# Supplementary Note: Sequence Variants of a Nanobody Against a Peptidase M48 Domain-Containing Protein

The target is a Peptidase M48 domain-containing protein from Pseudomonadota, possibly shown as a single domain.

Target sequence: MKYLILIILLTLNLNAKAESVPEIADPKLNDVALAIYVEGEIVILYNPNFCNMLGPLVCKFFLAHEYGHINLGHVLTGTYSAQTDLEADCWAVKNAPLLHVQAAHQHFLKDGFMGNWPHGTGVKRAERMSYCSAF

Starting nanobody (VHH), numbered sequentially along the chain: QVKLQQSGGGLVQPGGSLRLSCAASESIDGFHIMGWYRQAPGNQRELVATIFSGGVTRYADSVKGRFTISRDNAKNTVYLQMNNLEPGDTAVYYCNLIIYESRTQYNRYWGQGTQVTVSS

Predicted starting complex, target first:
């Protein structure tokens, strides 16, 4: 499984490397999306109700953030922090379709300071995304 | 408290087929994994097949092409169809359920075990 992700990164452009991981609906998930390593497999869980509330473009950005964790090795190493979340956001900004990135940026601006995500408020996350374009 | 009730084992000749069933006592709404393990005398318990709540399946190399895992969501039941059985498939087969609470916390449940014997 790790091998397939690495091969996809080496043999295909960035557009294909995020497509091999199963995305599994979990309506009980207390998050929009979450990449986990379970029984020798990397999978992405997503809450379909939260995705429906956010809309498809914003939901796709949250998924891209989890692909960032996968592609940067955070899932297999278990390294989760403010820094690795910044890296995952920036991976998503660089690799997700522009329309998804733009929709997520607008979403975080509207979320204001009411966001409860462990990486800061919505406005701070929108600011962070703007710095990722320099990379 | 989830309980797993197994059925469907027995004695069969080489080349024969059996179908194992495992019913969960309640539906599980969140992410979970069901599957089958087996243990032959003197060996450690080994994975045979898994099915994720999204329908993704995985198989041990020794059973690929011969065994099929499937699920009836309405009955909360997982099945293992075992074809072309070989003497090396003789074991006690255990149903397994894993329910994730968080990235690092989960509960694992086992069925009572079902003997499968393939006579040589």
């Amino acid at each position: 499984m790790k091998y397939l992700i690495l091969i996809i990164l080496l043999t295909l452009n960035l557009n294909a490397k995020a497509e091999s991981v199963p995305e599994i609906a979990d309506p009980k998930l207390n998050d929009v999306a979450l990449a986990i390593y379970v029984e020798g497999e990397i999978v992405i869980l997503y809450n379909p109700n939260f995705c429906n509330m956010l809309g498809p473009l914003v939901c796709k950005f949250f998924l891209a953030h989890e692909y960032g964790h996968i592609n940067l090795g955070h899932v297999l190493t278990g390294t989760y922090s403010a820094q690795t979340d910044l890296e995952a956001d920036c991976w998503a900004v660089k690799n997700a379709p522009l329309l998804h990135v733009q929709a997520a940026h607008q979403h975080f601006l509207k979320d204001g300071f009411m966001g409860n995500w462990p990486h800061g408020t919505g406005v701070k996350r929108a600011e962070r995304m703007s710095y990722c374009s320099a990379f | 408290q989830v309980k797993l009730q197994q059925s469907g084992g027995g004695l069969v000749q080489p080349g024969g087929s059996l179908r194992l069933s495992c019913a969960a006592s309640e539906s599980i709404d969140g992410f979970h994994i069901m599957g089958w393990y087996r243990q032959a005398p003197g060996n450690q318990r080994e994975l045979v097949a898994t099915i994720f709540s999204g329908g993704v399946t995985r198989y041990a190399d020794s059973v690929k092409g011969r065994f099929t895992i499937s699920r009836d969501n309405a009955k909360n039941t997982v099945y293992l169809q075992m074809n072309n059985l070989e003497p090396g498939d003789t074991a006690v087969y255990y149903c397994n359920l894993i329910i994730y609470e968080s990235r690092t916390q989960y509960n694992r449940y086992w069925g009572q075990g079902t003997q499968v014997t393939v006579s040589s």

Every structure and every verdict on binding below is computed; nothing here has been measured in the laboratory.

## 1. p.Val56Met with p.Arg108Leu

This variant combines two mutations, p.Val56Met in CDR2 and p.Arg108Leu in CDR3, and it ranks worse than the starting design, which remains the baseline. In the baseline, binder Val56 rests against target Pro22, while binder Arg108 forms a salt bridge with target Glu39. The variant yields no reliable model, so its new contacts cannot be read. Leucine has no charge to offer Glu39, which probably contributes, but the two mutations are not separated here.

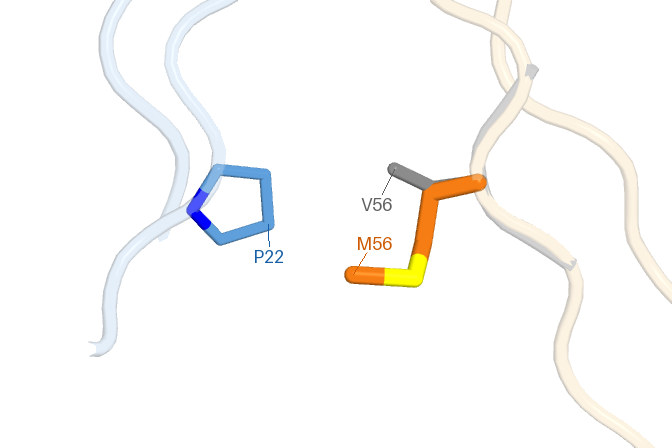
Close-up of p.Val56Met laid onto the earlier design's pose, near target Pro22, with the old side chain in gray, the new one in orange and target residues in blue. Throughout, dashed lines are the polar contacts of just the one model drawn; the description keeps to bonds found in a majority of the models.

## 2. p.Phe52Ile

The mutation p.Phe52Ile, in CDR2, is disfavored by the calculation, and the starting design stays the baseline. Binder Phe52 lies against target Ile24, Val38, Glu41 and Val43, a largely hydrophobic strand surface. With isoleucine the complex is not modelled with confidence. A plausible reason is that isoleucine, though still greasy, is smaller and lacks the flat aromatic ring.

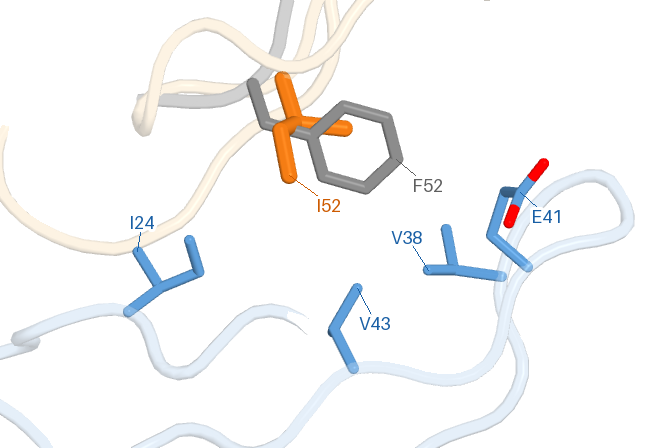
Close-up of p.Phe52Ile with target Ile24, Val38, Glu41 and Val43.

## 3. p.Val56Thr

With p.Val56Thr, in CDR2, predicted affinity rises by a large margin, and the mutation is carried into the new baseline. Binder Val56 touches target Pro22; Thr56 instead sits against target Ile24, and the whole modelled pose shifts. Binder Phe31 gives up its contact with target Ile24 but gains one with Leu29 and a backbone-to-backbone hydrogen bond with Lys28. Binder Leu47 now meets target Glu39. Threonine is close to valine in size but more polar; the contacts alone do not explain so large a gain.

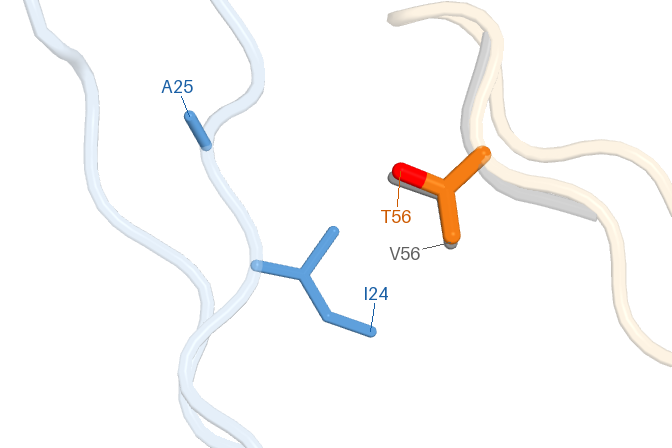
Close-up of p.Val56Thr, the old binder laid onto the new pose, with target Ile24 and Ala25.

## 4. p.Arg103Ile

The variant p.Arg103Ile, in CDR3, is far inferior by the score, so the baseline keeps its arginine. In the current pose, binder Arg103 does several jobs: it packs against target Leu34 and Tyr80, pairs with the charge of target Glu66, and hydrogen-bonds to target His119 and to the backbone of target Ala35. No dependable pose is found for the isoleucine version. Isoleucine can supply neither the charge nor the hydrogen bonds, which likely accounts for much of the loss.

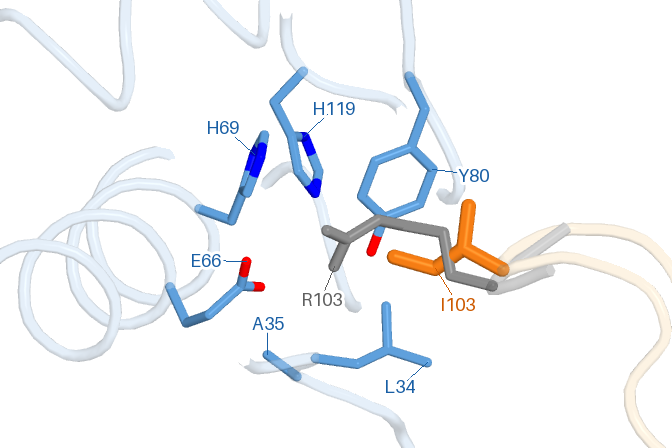
Close-up of p.Arg103Ile with target Leu34, Ala35, Glu66, His69, Tyr80 and His119.

## 5. p.Phe52Ile on the new baseline

The mutation p.Phe52Ile is tested again, now alongside Thr56, and ranks far worse; Phe52 is retained. In this pose binder Phe52 packs on target Ile24 and Leu45. As before, the isoleucine version gives no trustworthy complex. The repeat suggests that the need for a ring at position 52 does not depend on the earlier pose.

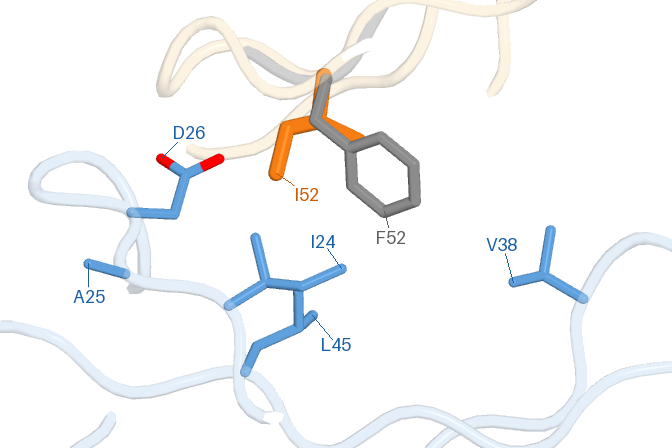
Close-up of p.Phe52Ile laid onto the earlier design's pose, with target Ile24, Ala25, Asp26, Val38 and Leu45.

## 6. p.Tyr106Arg

For p.Tyr106Arg, in CDR3, predicted affinity is essentially unchanged, and the mutation is not adopted. Neither Tyr106 nor Arg106 holds a lasting contact with the target, which fits the flat result. The one recorded change is indirect: binder Arg103 loses its hydrogen bond to the backbone of target Ala35.

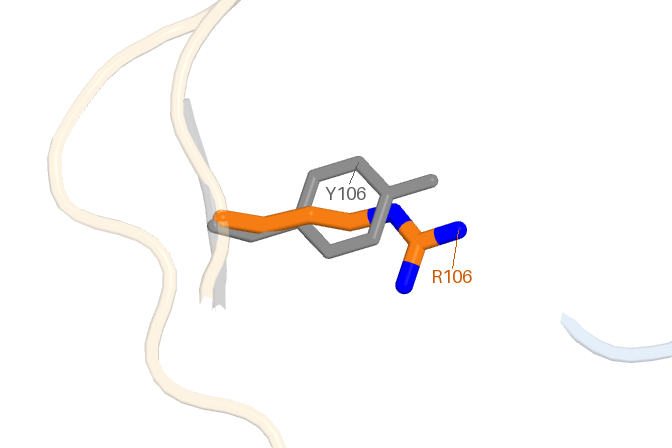
Close-up of p.Tyr106Arg, with no target residue close enough to be drawn.

## 7. p.Gly54Phe

The calculation strongly disfavors p.Gly54Phe, in CDR2, and the baseline stands. The backbone of binder Gly54 hydrogen-bonds to target Asp26. Once phenylalanine replaces it, no pose can be trusted. Glycine has no side chain, so a bulky ring probably crowds this close approach.

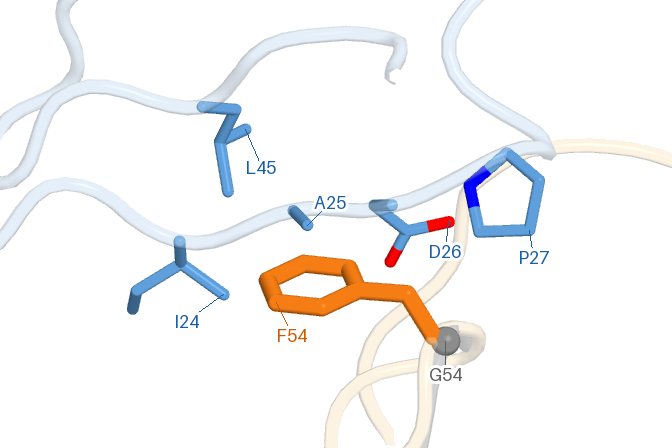
Close-up of p.Gly54Phe laid onto the earlier design's pose, with target Ile24, Ala25, Asp26, Pro27 and Leu45.

## 8. p.Ile33Val

The variant p.Ile33Val, in CDR1, ranks better, and Val33 joins Thr56 in the baseline. Binder Ile33 makes only slight contact with target Ile36 and Val38, whereas Val33 packs properly on Val38. Nearby, binder Phe52 also gains contact with target Val38, and binder Ile98 with target Glu39. The smaller hydrophobic side chain may simply fit this strand surface better.

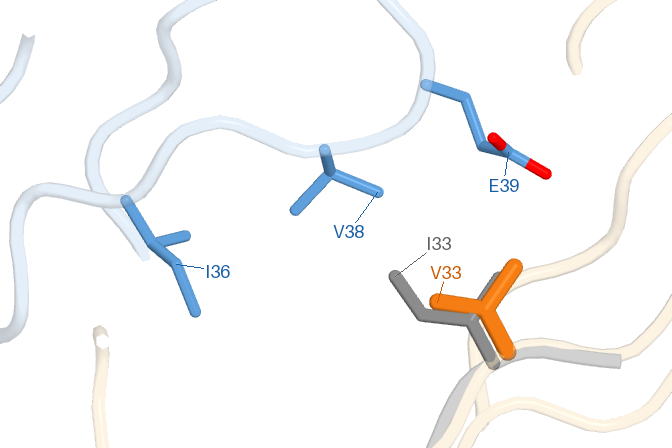
Close-up of p.Ile33Val with target Ile36, Val38 and Glu39.

## 9. p.Ser53Arg with p.Arg108Asn

Together, p.Ser53Arg in CDR2 and p.Arg108Asn in CDR3 rank worse than the baseline, which is unchanged. Binder Ser53 hydrogen-bonds to target Asp26 and packs on target Lys28; Arg53 keeps the Lys28 contact and forms a salt bridge with Asp26. At the other site, the salt bridge from binder Arg108 to target Glu39 vanishes, and Asn108 finds no stable partner. Binder Phe31 also loses contacts with target Asp26 and Lys28. The lost charge at position 108 may outweigh the new one at 53, though the pair cannot be untangled.

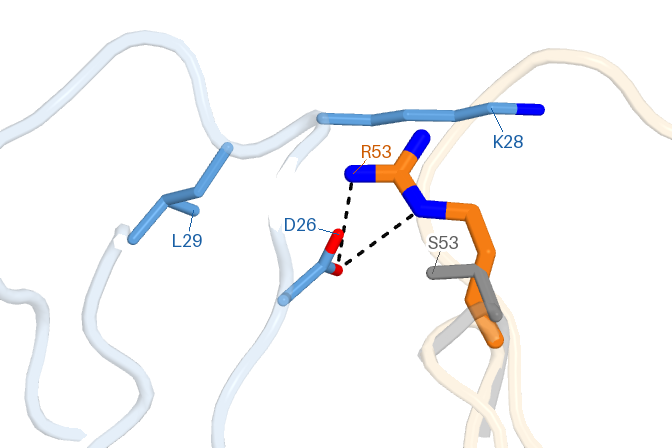
Close-up of p.Ser53Arg with target Asp26, Lys28 and Leu29.

## 10. p.Gly54Asp

Predicted affinity falls sharply with p.Gly54Asp, so Gly54 stays. The backbone hydrogen bond from binder position 54 to target Asp26 disappears, and Asp54 packs on target Ile24 instead. The neighboring CDR1 loop rearranges: binder Phe31 returns to target Ile24 and loses its backbone pairing with target Lys28. Even a modest side chain seems to be too much here.

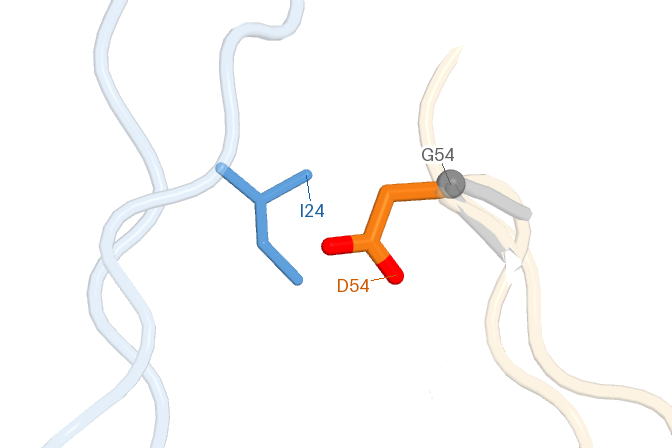
Close-up of p.Gly54Asp, the old binder laid onto the new pose, with target Ile24.

## 11. p.Phe52Leu

The mutation p.Phe52Leu is far inferior by the score, leaving the baseline as it was. Binder Phe52 now packs on target Ile24, Val38 and Leu45, and the leucine version has no confidently modelled complex. Like isoleucine, leucine is hydrophobic but not aromatic, which again hints that the ring matters.

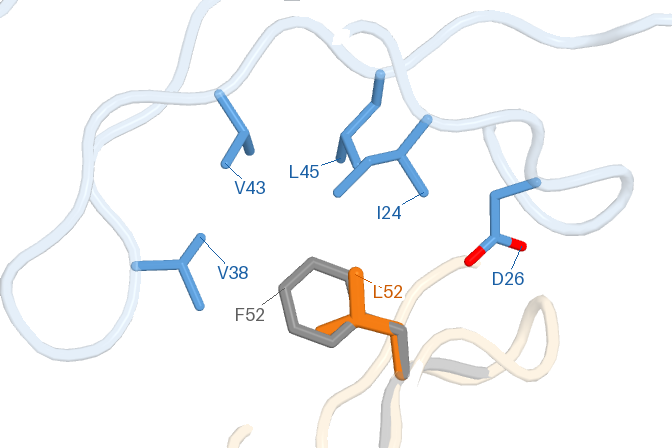
Close-up of p.Phe52Leu laid onto the earlier design's pose, with target Ile24, Asp26, Val38, Val43 and Leu45.

## 12. p.Arg108Asp

Reversing the charge with p.Arg108Asp ranks far worse, and Arg108 is kept. The salt bridge to target Glu39 is gone, and Asp108 has no enduring contact. Binder Ile98 also leaves Glu39. Two negative side chains in this area would be expected to repel each other.

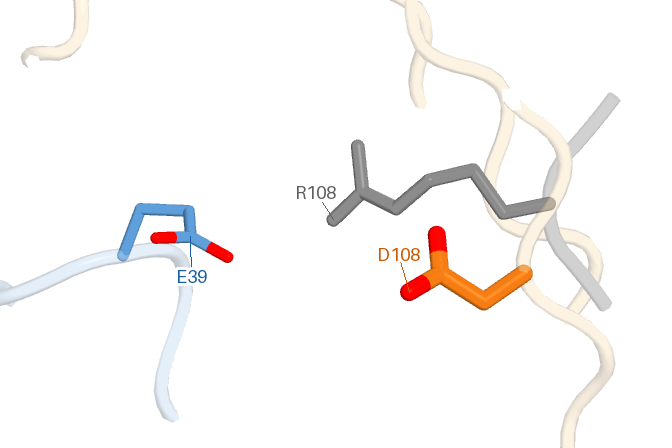
Close-up of p.Arg108Asp with target Glu39.

## 13. p.Arg108Tyr

The variant p.Arg108Tyr is heavily disfavored by the calculation; the baseline does not change. Tyr108 makes no lasting contact in place of the salt bridge with target Glu39. Binder Ile98 again loses Glu39, and binder Arg103 loses the backbone of target Ala35. Size without positive charge appears insufficient at this position.

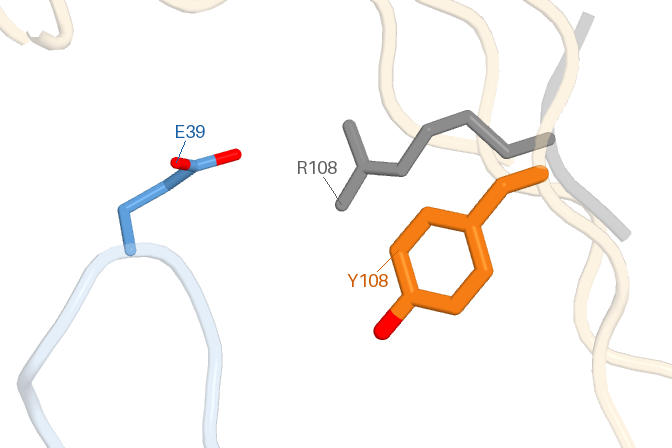
Close-up of p.Arg108Tyr with target Glu39.

## 14. p.Gly54Asn with p.Ile98Ser

Combining p.Gly54Asn in CDR2 with p.Ile98Ser in CDR3 produces a far worse ranking, and neither mutation is retained. Asn54 packs on target Ile24 while the backbone hydrogen bond to target Asp26 is lost, with the same CDR1 rearrangement seen for Asp54. Ser98 only grazes target Glu39, where binder Ile98 had packed. Serine's smaller side chain offers less surface, but its share of the loss is unknown.

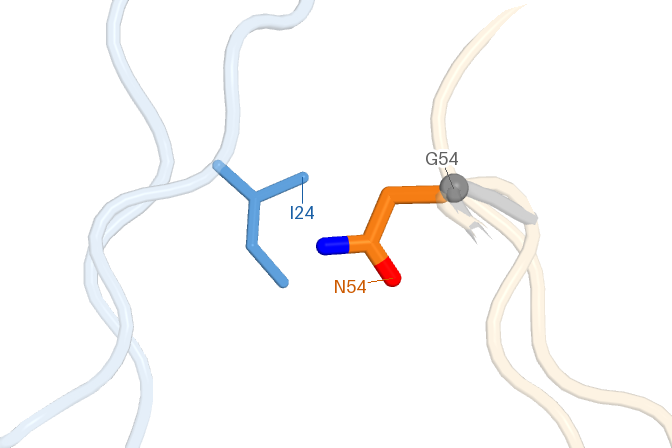
Close-up of p.Gly54Asn, the old binder laid onto the new pose, with target Ile24.

## 15. p.Phe52Tyr with p.Ser53Tyr

The neighboring CDR2 mutations p.Phe52Tyr and p.Ser53Tyr together rank better, and both enter the baseline. Tyr52 preserves the contacts of Phe52 with target Ile24, Val38 and Leu45. Tyr53 gives up serine's hydrogen bond to target Asp26 but packs on target Pro27 and Lys28. The backbone hydrogen bond from binder Gly54 to Asp26 is also lost. Broader aromatic contact may compensate, though the model does not show which tyrosine helps.

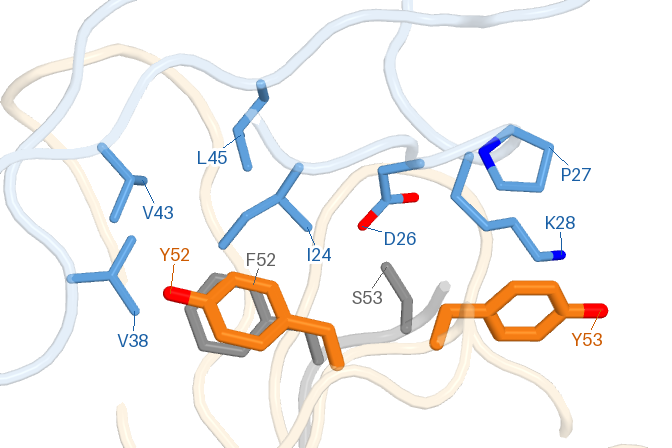
Close-up of p.Phe52Tyr and p.Ser53Tyr with target Ile24, Asp26, Pro27, Lys28, Val38, Val43 and Leu45.

## 16. p.Gly30Arg with p.Thr56Ser

Pairing p.Gly30Arg in CDR1 with p.Thr56Ser in CDR2 causes a large drop in predicted affinity, and the baseline is kept. Binder Gly30 has only a marginal contact with target Lys28, and Arg30 has no stable one. Thr56 packs on target Ile24, but Ser56 scarcely reaches it. Serine lacks threonine's methyl group, a likely but unisolated factor.

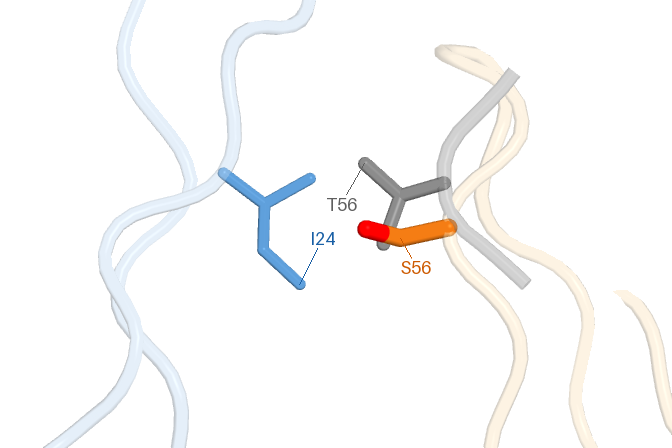
Close-up of p.Thr56Ser with target Ile24.

## The final design

The overall best is the design from variant 15, which carries p.Ile33Val, p.Phe52Tyr, p.Ser53Tyr and p.Val56Thr. It ranks far better than the starting nanobody, and its interface is modelled with confidence.

Final sequence: QVKLQQSGGGLVQPGGSLRLSCAASESIDGFHVMGWYRQAPGNQRELVATIYYGGTTRYADSVKGRFTISRDNAKNTVYLQMNNLEPGDTAVYYCNLIIYESRTQYNRYWGQGTQVTVSS

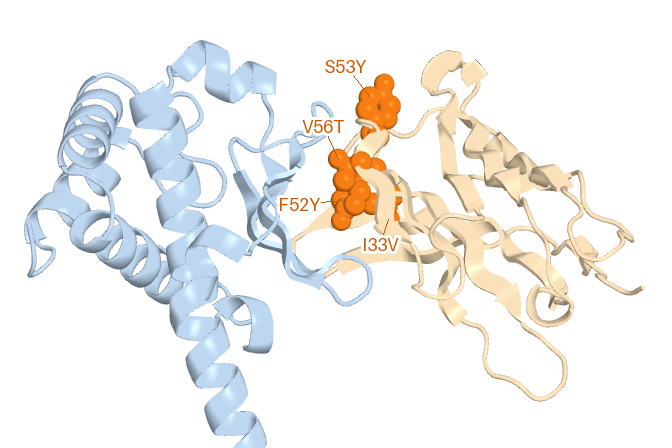
The whole final complex, with the target in pale blue, the binder in pale orange and the side chains that differ from the start as orange spheres.

## What this target wants from a binder

The predictions favor a binder that lays an aromatic and hydrophobic surface over target Ile24, Val38 and Leu45, framed by positive charges. Position 52 calls for an aromatic ring: isoleucine and leucine both fail, while tyrosine is accepted alongside Tyr53. At position 33, valine is preferred to isoleucine. Position 56 favors threonine; methionine and serine appear only in losing pairs, so the evidence against them is weaker.

Arginine is the side chain to keep at position 108, facing target Glu39. Aspartate and tyrosine each lose heavily there on their own, and leucine and asparagine fall within poorer pairs. Arg103, which reaches target Glu66, should also stay, at least in preference to isoleucine.

Position 54 is best left as glycine. Phenylalanine and aspartate are strongly disfavored, and asparagine fails in combination. The lost hydrogen bond to target Asp26 cannot be the whole reason, because the final design lacks it too. Tyr53 is promising but was tested only with Tyr52, and the value of Ile98 over serine remains unsettled. Position 106, away from the target, looks tolerant of change and offers little to gain.